The target is a DinB-like domain-containing protein from Calditrichota, possibly a single domain of it. Its binding site is a mostly helical surface where a hydrophobic patch and an adjoining loop are bordered by polar and charged side chains.

Target sequence: MNEVYRKSLIKNIEENFKDFQSILYSLQQKDSEENRSSSDTLRDFFTTLMAVEEDVFEMRLKKIIDRENPYLPAIIPDKIKRQNYYDDGTLQEVIEKFLEQKKKLIKFLLNVPYGSWEKTGFHEVEGHVTFEEFIRRMIRNDKLNMSQIRDKYIKIDTDK

Starting design, a 64-residue minibinder: MKSKEEVEFLKFYYKTLIFISASPAEGKALIKYAEEELKNSPDFEEDRKEGIKEMKEQLKKMEK

Predicted complex (target, then binder):
Amino acid sequence: MNEVYRKSLIKNIEENFKDFQSILYSLQQKDSEENRSSSDTLRDFFTTLMAVEEDVFEMRLKKIIDRENPYLPAIIPDKIKRQNYYDDGTLQEVIEKFLEQKKKLIKFLLNVPYGSWEKTGFHEVEGHVTFEEFIRRMIRNDKLNMSQIRDKYIKIDTDK
Amino acid sequence: MKSKEEVEFLKFYYKTLIFISASPAEGKALIKYAEEELKNSPDFEEDRKEGIKEMKEQLKKMEK
């Protein structure tokens, strides 16, 4: 792990943040007709993204920094089934909350020394996993989720 | 027109897909849980089968 590589990973997260901002901007440009049937589904999608980022990524990343090789329990199906994330905002408000959460995560990552990115946690199922590997998974997960949003829910120009 | 029960099922399906891409190590257990639910309570059978197929395809993408 070196500083150039760490910066490249953070740059990818910043690019994902900008891409999510582009999705919000696109929704604001098309808010006349498309909000009727898709709005609740997209809102639920974004509240799920916020929860996954908190429970799967941020919590594990912070444990790895705060402790030496912490135990990382597996997420059980009952937690996913029973999860009822609070969500009384508009679609725009939920996306803005998601973006604010990601911005705070980026600020956290900027303050983590690059040497700490090799620290591990012990995942219940897969064994030792590094901070860096959880970051790479988060970057890939964001890209997959954005592709799904663009293609399935809002039909925005994917060449942007 | 979708019932309340169908909507709640579809929400669980989307949550599970997002969790599989975020944490693939747990993906096999989630798919197994969904397969057992299909066996024990086959309501929305076609939707469950399709969802399980998509979960497996998603997991395969994450394994490289």

All structures and outcomes here are computational predictions, untested by experiment. Each round modifies the best design so far and is compared with it. Substitutions are always in the binder, and the residues it contacts are the target's.

Round 1 makes K11T, F19A and E26D. In helix 1, K11 touches D44 and F19 rests on V52, V56, I75 and I80; in helix 2, E26 pairs with R60 and hydrogen-bonds to the I75 backbone. The prediction is a large setback. No reliable pose emerges, plausibly because alanine vacates the hydrophobic patch and aspartate has less reach.

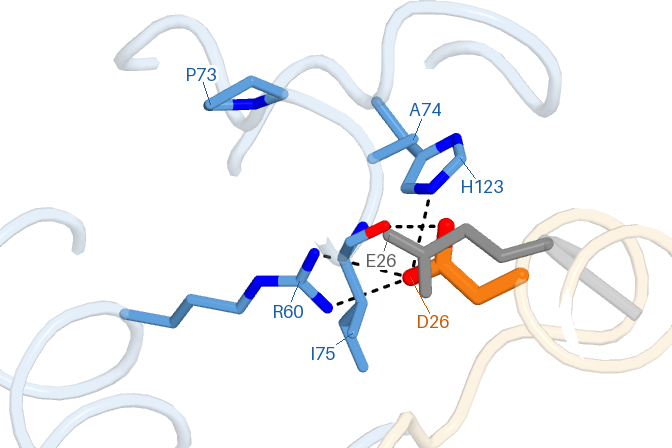
E26D near target R60, I75 and H123, with the old side chain gray, the new one orange and target residues blue. Dashes in these pictures mark polar contacts in a single prediction; the text follows the consensus of the predictions, so the two can differ.

Round 2 combines F19E at that patch with A22P and Y33K, whose original residues touch F57 and P77, respectively. With these in place, predicted binding falls sharply. The binder's placement becomes uncertain; burying a carboxylate and putting proline in a helix may both be costly.

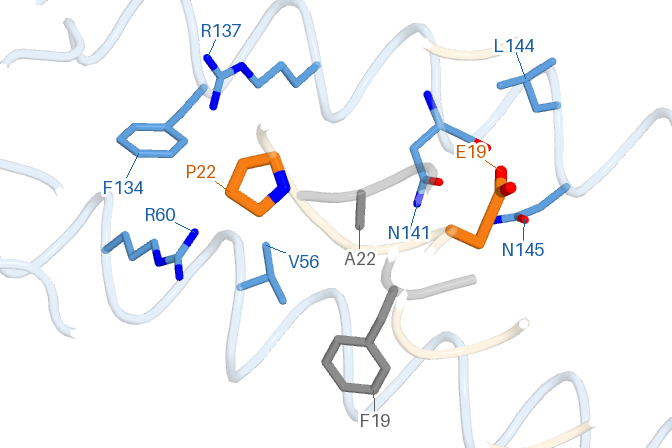
F19E and A22P, overlaid on the earlier pose, near target V56, R137 and N141.

Round 3 tries K15T, A22N and E26V. K15 contacts T48, I80 and the Q83 backbone, A22 meets F57, and E26 pairs with R60. Modelled binding drops steeply. There is no dependable pose, and valine's inability to form glutamate's polar bonds may contribute.

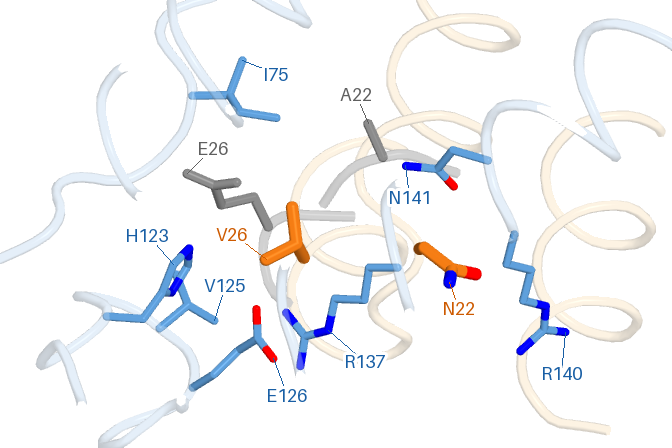
E26V and A22N near target I75, H123 and N141.

Round 4 makes K11Y, S21Q and M62N. K11 lies against D44, S21 hydrogen-bonds to N141, and M62 in helix 3 grazes L144. The computed result is a major setback. Glutamine may crowd the space serine occupies, but without a trustworthy pose the cause stays open.

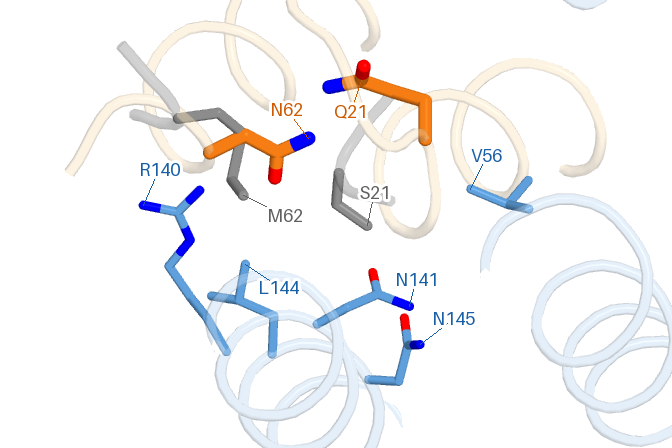
S21Q and M62N, overlaid on the earlier pose, near target N141 and L144.

Round 5 pairs F19S at the hydrophobic patch with E37Q, which replaces the salt-bridge partner of target K81. With both present, predicted binding falls heavily. No clear pose remains, consistent with losing a nonpolar anchor and a charge pair together.

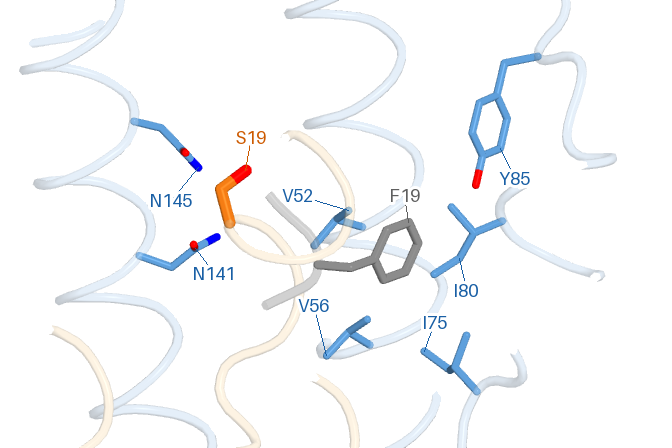
F19S, overlaid on the earlier pose, near target V52, V56, I75 and I80.

Round 6 tries Y14F, A25D and G51K. Y14 touches K152, A25 touches V125 and E126, and G51 has no lasting contact. Modelled binding holds about steady, and the starting design is retained. F14 meets F45, Q148, K152 and Y153, while D25 keeps only V125. Loss of the binder's Y33 contact and E37 salt bridge may offset any gain.

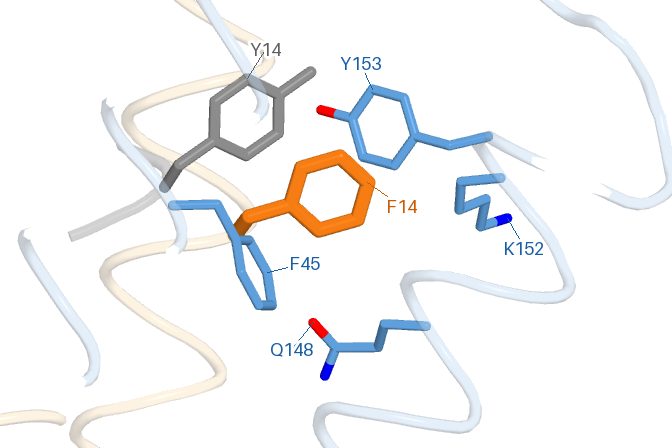
Y14F among target F45, Q148, K152 and Y153.

Round 7 makes S23N, N40K and Q58V. S23, in the loop after helix 1, brushes V56, R60 and H123; the other two make no persistent contact. The prediction is a large improvement, and all three are carried forward. N23 settles against V56, F19 gains T48, and K15 adds a hydrogen bond to Q83. A better-seated loop is a plausible cause, although K40 and V58 could act indirectly.

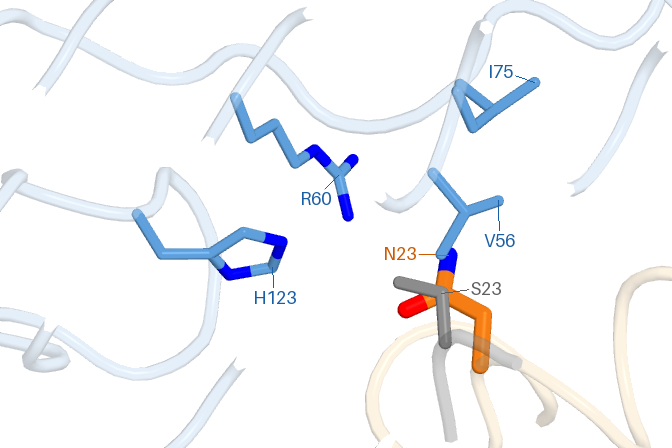
S23N near target V56, R60, I75 and H123.

Round 8 introduces A22Y, N23F and L30F. A22 touches F57, N23 touches V56, and L30 lies on P77 and I80. With these in place, predicted binding rises, giving a new best design so far. The pose shifts: Y22 reaches L49, V52, E53 and V56 and hydrogen-bonds to N141, F23 covers V52, V56, R60 and I75, and F30 adds I75. Together the rings probably cover the hydrophobic patch more fully.

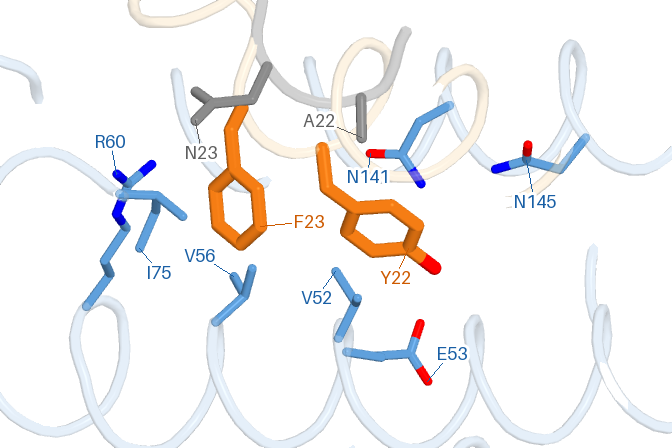
A22Y and N23F near target V52, V56, I75 and N141.

Round 9 tries F19V, Y22L and E26T, replacing two rings that contact V52 and the glutamate paired with R60. Modelled binding drops sharply. V19 loses steady contact, L22 touches V52, R137, M138 and N141, and T26 bonds to target E126 instead. The shorter side chains at 19 and 26 probably cannot reach their former partners.

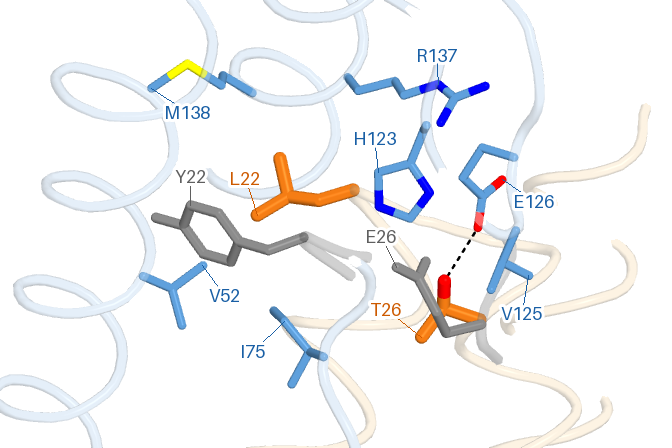
Y22L and E26T near target V52, E126 and R137.

Round 10 makes Y22A, removing the ring that spans L49 to N141, and D47I, at a helix 3 position without stable target contact. The computed result is an improvement, and both are kept. A22 touches only V52 and I47 stays off the interface, but K15 gains a salt bridge to D44, and K15 and F19 regain T48. Alanine may let helix 1 seat better, suggesting that tyrosine was dispensable in round 8, though I47 could also contribute.

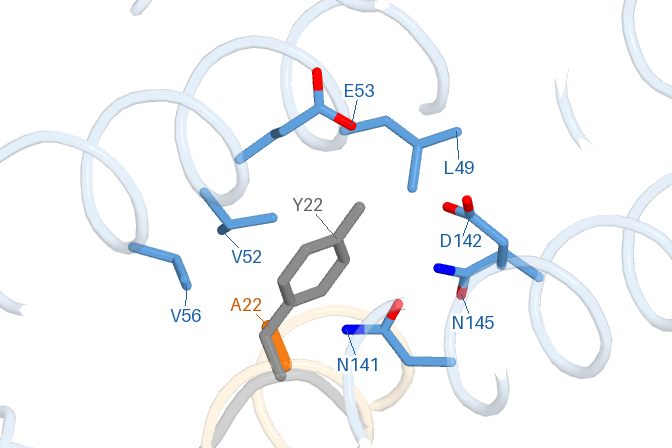
Y22A near target L49, V52 and N141.

Round 11 pairs L17K with K61L; L17 rests on Q148 and K61 on L144. With both present, predicted binding falls steeply. Each keeps its partner and K17 even adds a hydrogen bond, while S21 loses its bond to N145 and A25 leaves V125. These modest changes do not readily explain so large a fall.

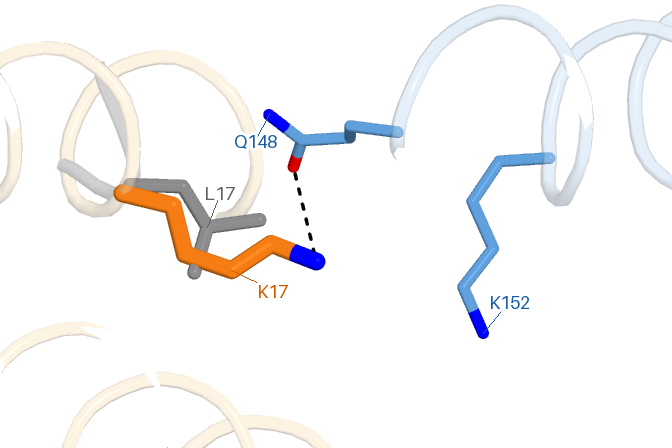
L17K beside target Q148 and K152.

Round 12 tries Y13L, F19A and F30L. Y13 skims K152, while F19 and F30 share I75 and I80. Modelled binding drops greatly, leaving no reliable pose. Because earlier designs tolerate L30, removal of the F19 ring is the likelier cause.

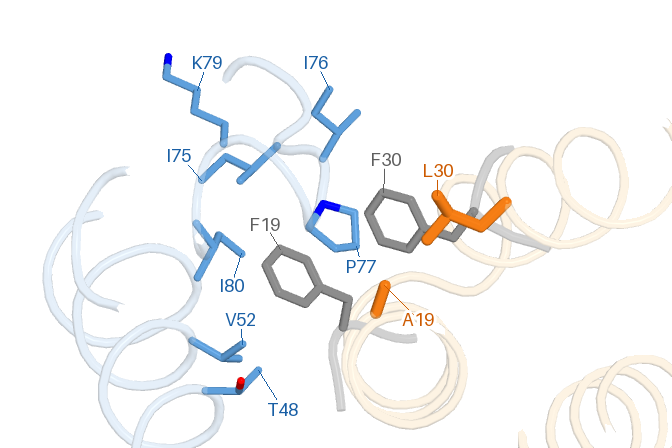
F19A and F30L near target V52, I75, P77 and I80.

Round 13 makes I18T, A22L and K61M. I18 sits against F45, T48, L49 and V52, A22 against V52, and K61 against L144. The prediction is a severe setback. T18 retains only L49 and V52, L22 spreads to E53, V56, M138 and N141, and M61 scarcely reaches L144. Added bulk at 22 apparently cannot make up for a smaller, more polar residue at 18.

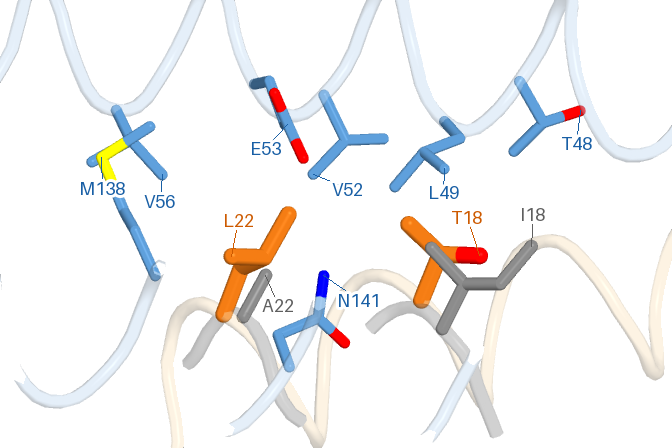
I18T and A22L near target T48, L49, V52 and M138.

Round 14 introduces F19H, P24A and A29R. F19 spans the patch from T48 to I80, while P24 and A29 lightly touch R137 and P77, respectively. With these in place, predicted binding falls sharply. H19 keeps only I80, A24 has no steady partner, and R29 makes glancing contacts. Histidine seems too polar to stand in for phenylalanine.

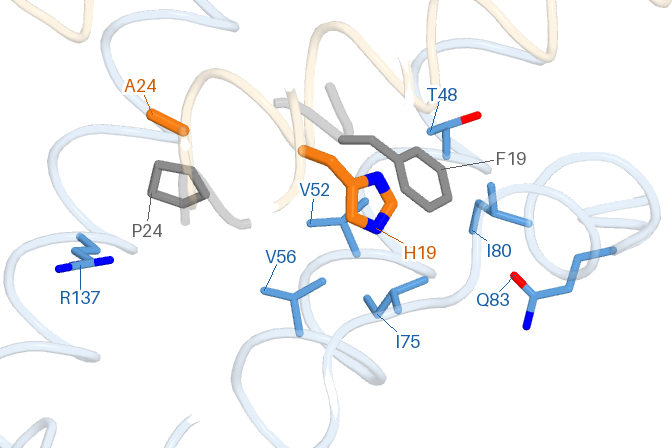
F19H and P24A near target V52, I75, I80 and R137.

Round 15 tries F23N, A29E and Y33K. F23 covers V52, V56, R60 and I75, A29 grazes P77, and Y33 lies along P77, D78 and I80. Modelled binding drops heavily. N23 hydrogen-bonds to R60 but loses V52, E29 remains marginal, and K33 keeps only P77. Asparagine was part of the gain over serine in round 7, but here the loss of both rings probably outweighs its hydrogen bond.

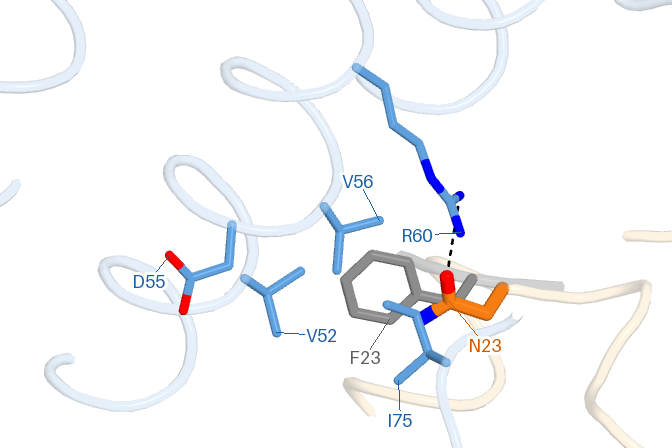
F23N near target V52, V56, R60 and I75.

Round 16 makes Y14T, E26L and Y33R. Y14 touches F45 and K152, E26 bonds to R60, H123 and the I75 backbone, and Y33 covers P77, D78 and I80. The computed result is a large setback. The binder cannot be placed with confidence, perhaps because aromatic packing and a polar network disappear together.

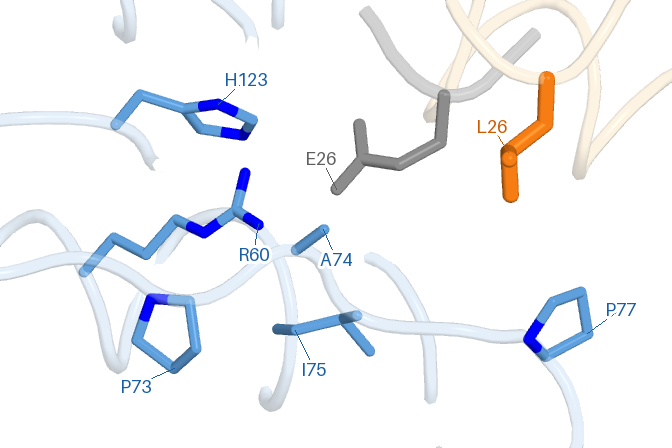
E26L near target R60, I75 and H123.

Round 17 combines I18V, F30V and E54P. I18 occupies the surface around F45 and L49, F30 contacts I75, P77 and I80, and E54 pairs with K152. With all three present, predicted binding falls steeply. V18 keeps its partners, but V30 retains only P77, F19 loses I75, and P54 forfeits the salt bridge. Thinner packing and proline strain in helix 3 are likely contributors.

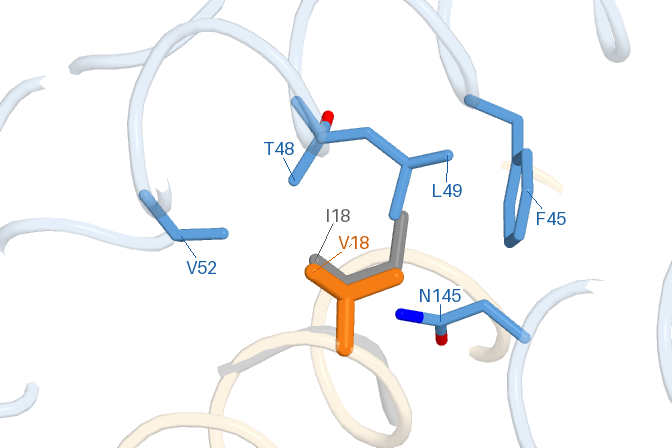
I18V among target F45, T48, L49 and V52.

Round 18 tries L10M and S21N. L10 brushes T41, while S21 hydrogen-bonds to N145 and, through its backbone, to N141. Modelled binding drops sharply. M10 has no lasting contact; N21 keeps both bonds and meets L144, but K61 loses L144 and M62 loses R137 and N141. The larger side chain may push helix 3 away.

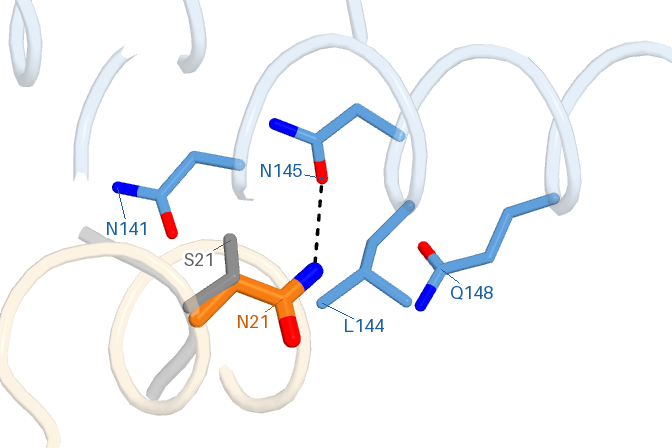
S21N beside target N141, L144 and N145.

The best design overall comes from round 10 and carries S23F, L30F, N40K, D47I and Q58V relative to the start. It is predicted to bind far better than the starting design, with a confidently modelled interface.

Final sequence: MKSKEEVEFLKFYYKTLIFISAFPAEGKAFIKYAEEELKKSPDFEEIRKEGIKEMKEVLKKMEK

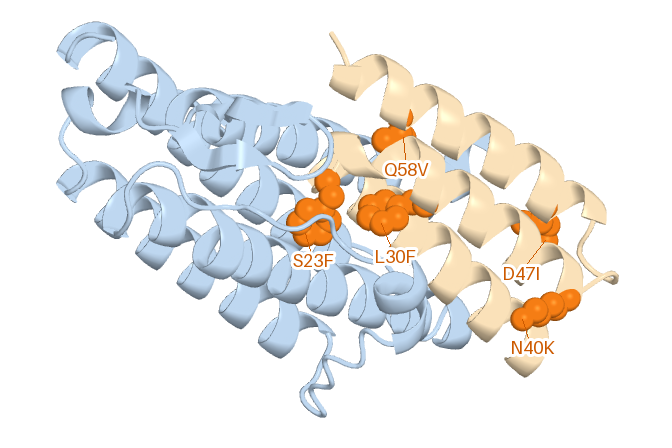
The final complex, with the target pale blue, the binder pale orange and side chains that differ from the start as orange spheres.

The predictions favor a binder that covers target L49, V52, V56, I75 and I80 with a hydrophobic cluster: an aliphatic residue at 18 and phenylalanines at 19, 23 and 30, flanked by aromatic rings at 14 and 33. Around it they favor glutamate at 26 for target R60, H123 and the I75 backbone, a small serine at 21 for N141 and N145, and alanine at 22, although tyrosine is tolerated there. At the rim, binder K11, K15, E37 and E54 complement target D40, D44, K81 and K152, respectively. Since substitutions come in groups, individual roles remain inferences, but the predictions argue against small or polar residues at 19, replacing E26, enlarging S21, adding polarity at 17 or 18, and introducing proline into the helices.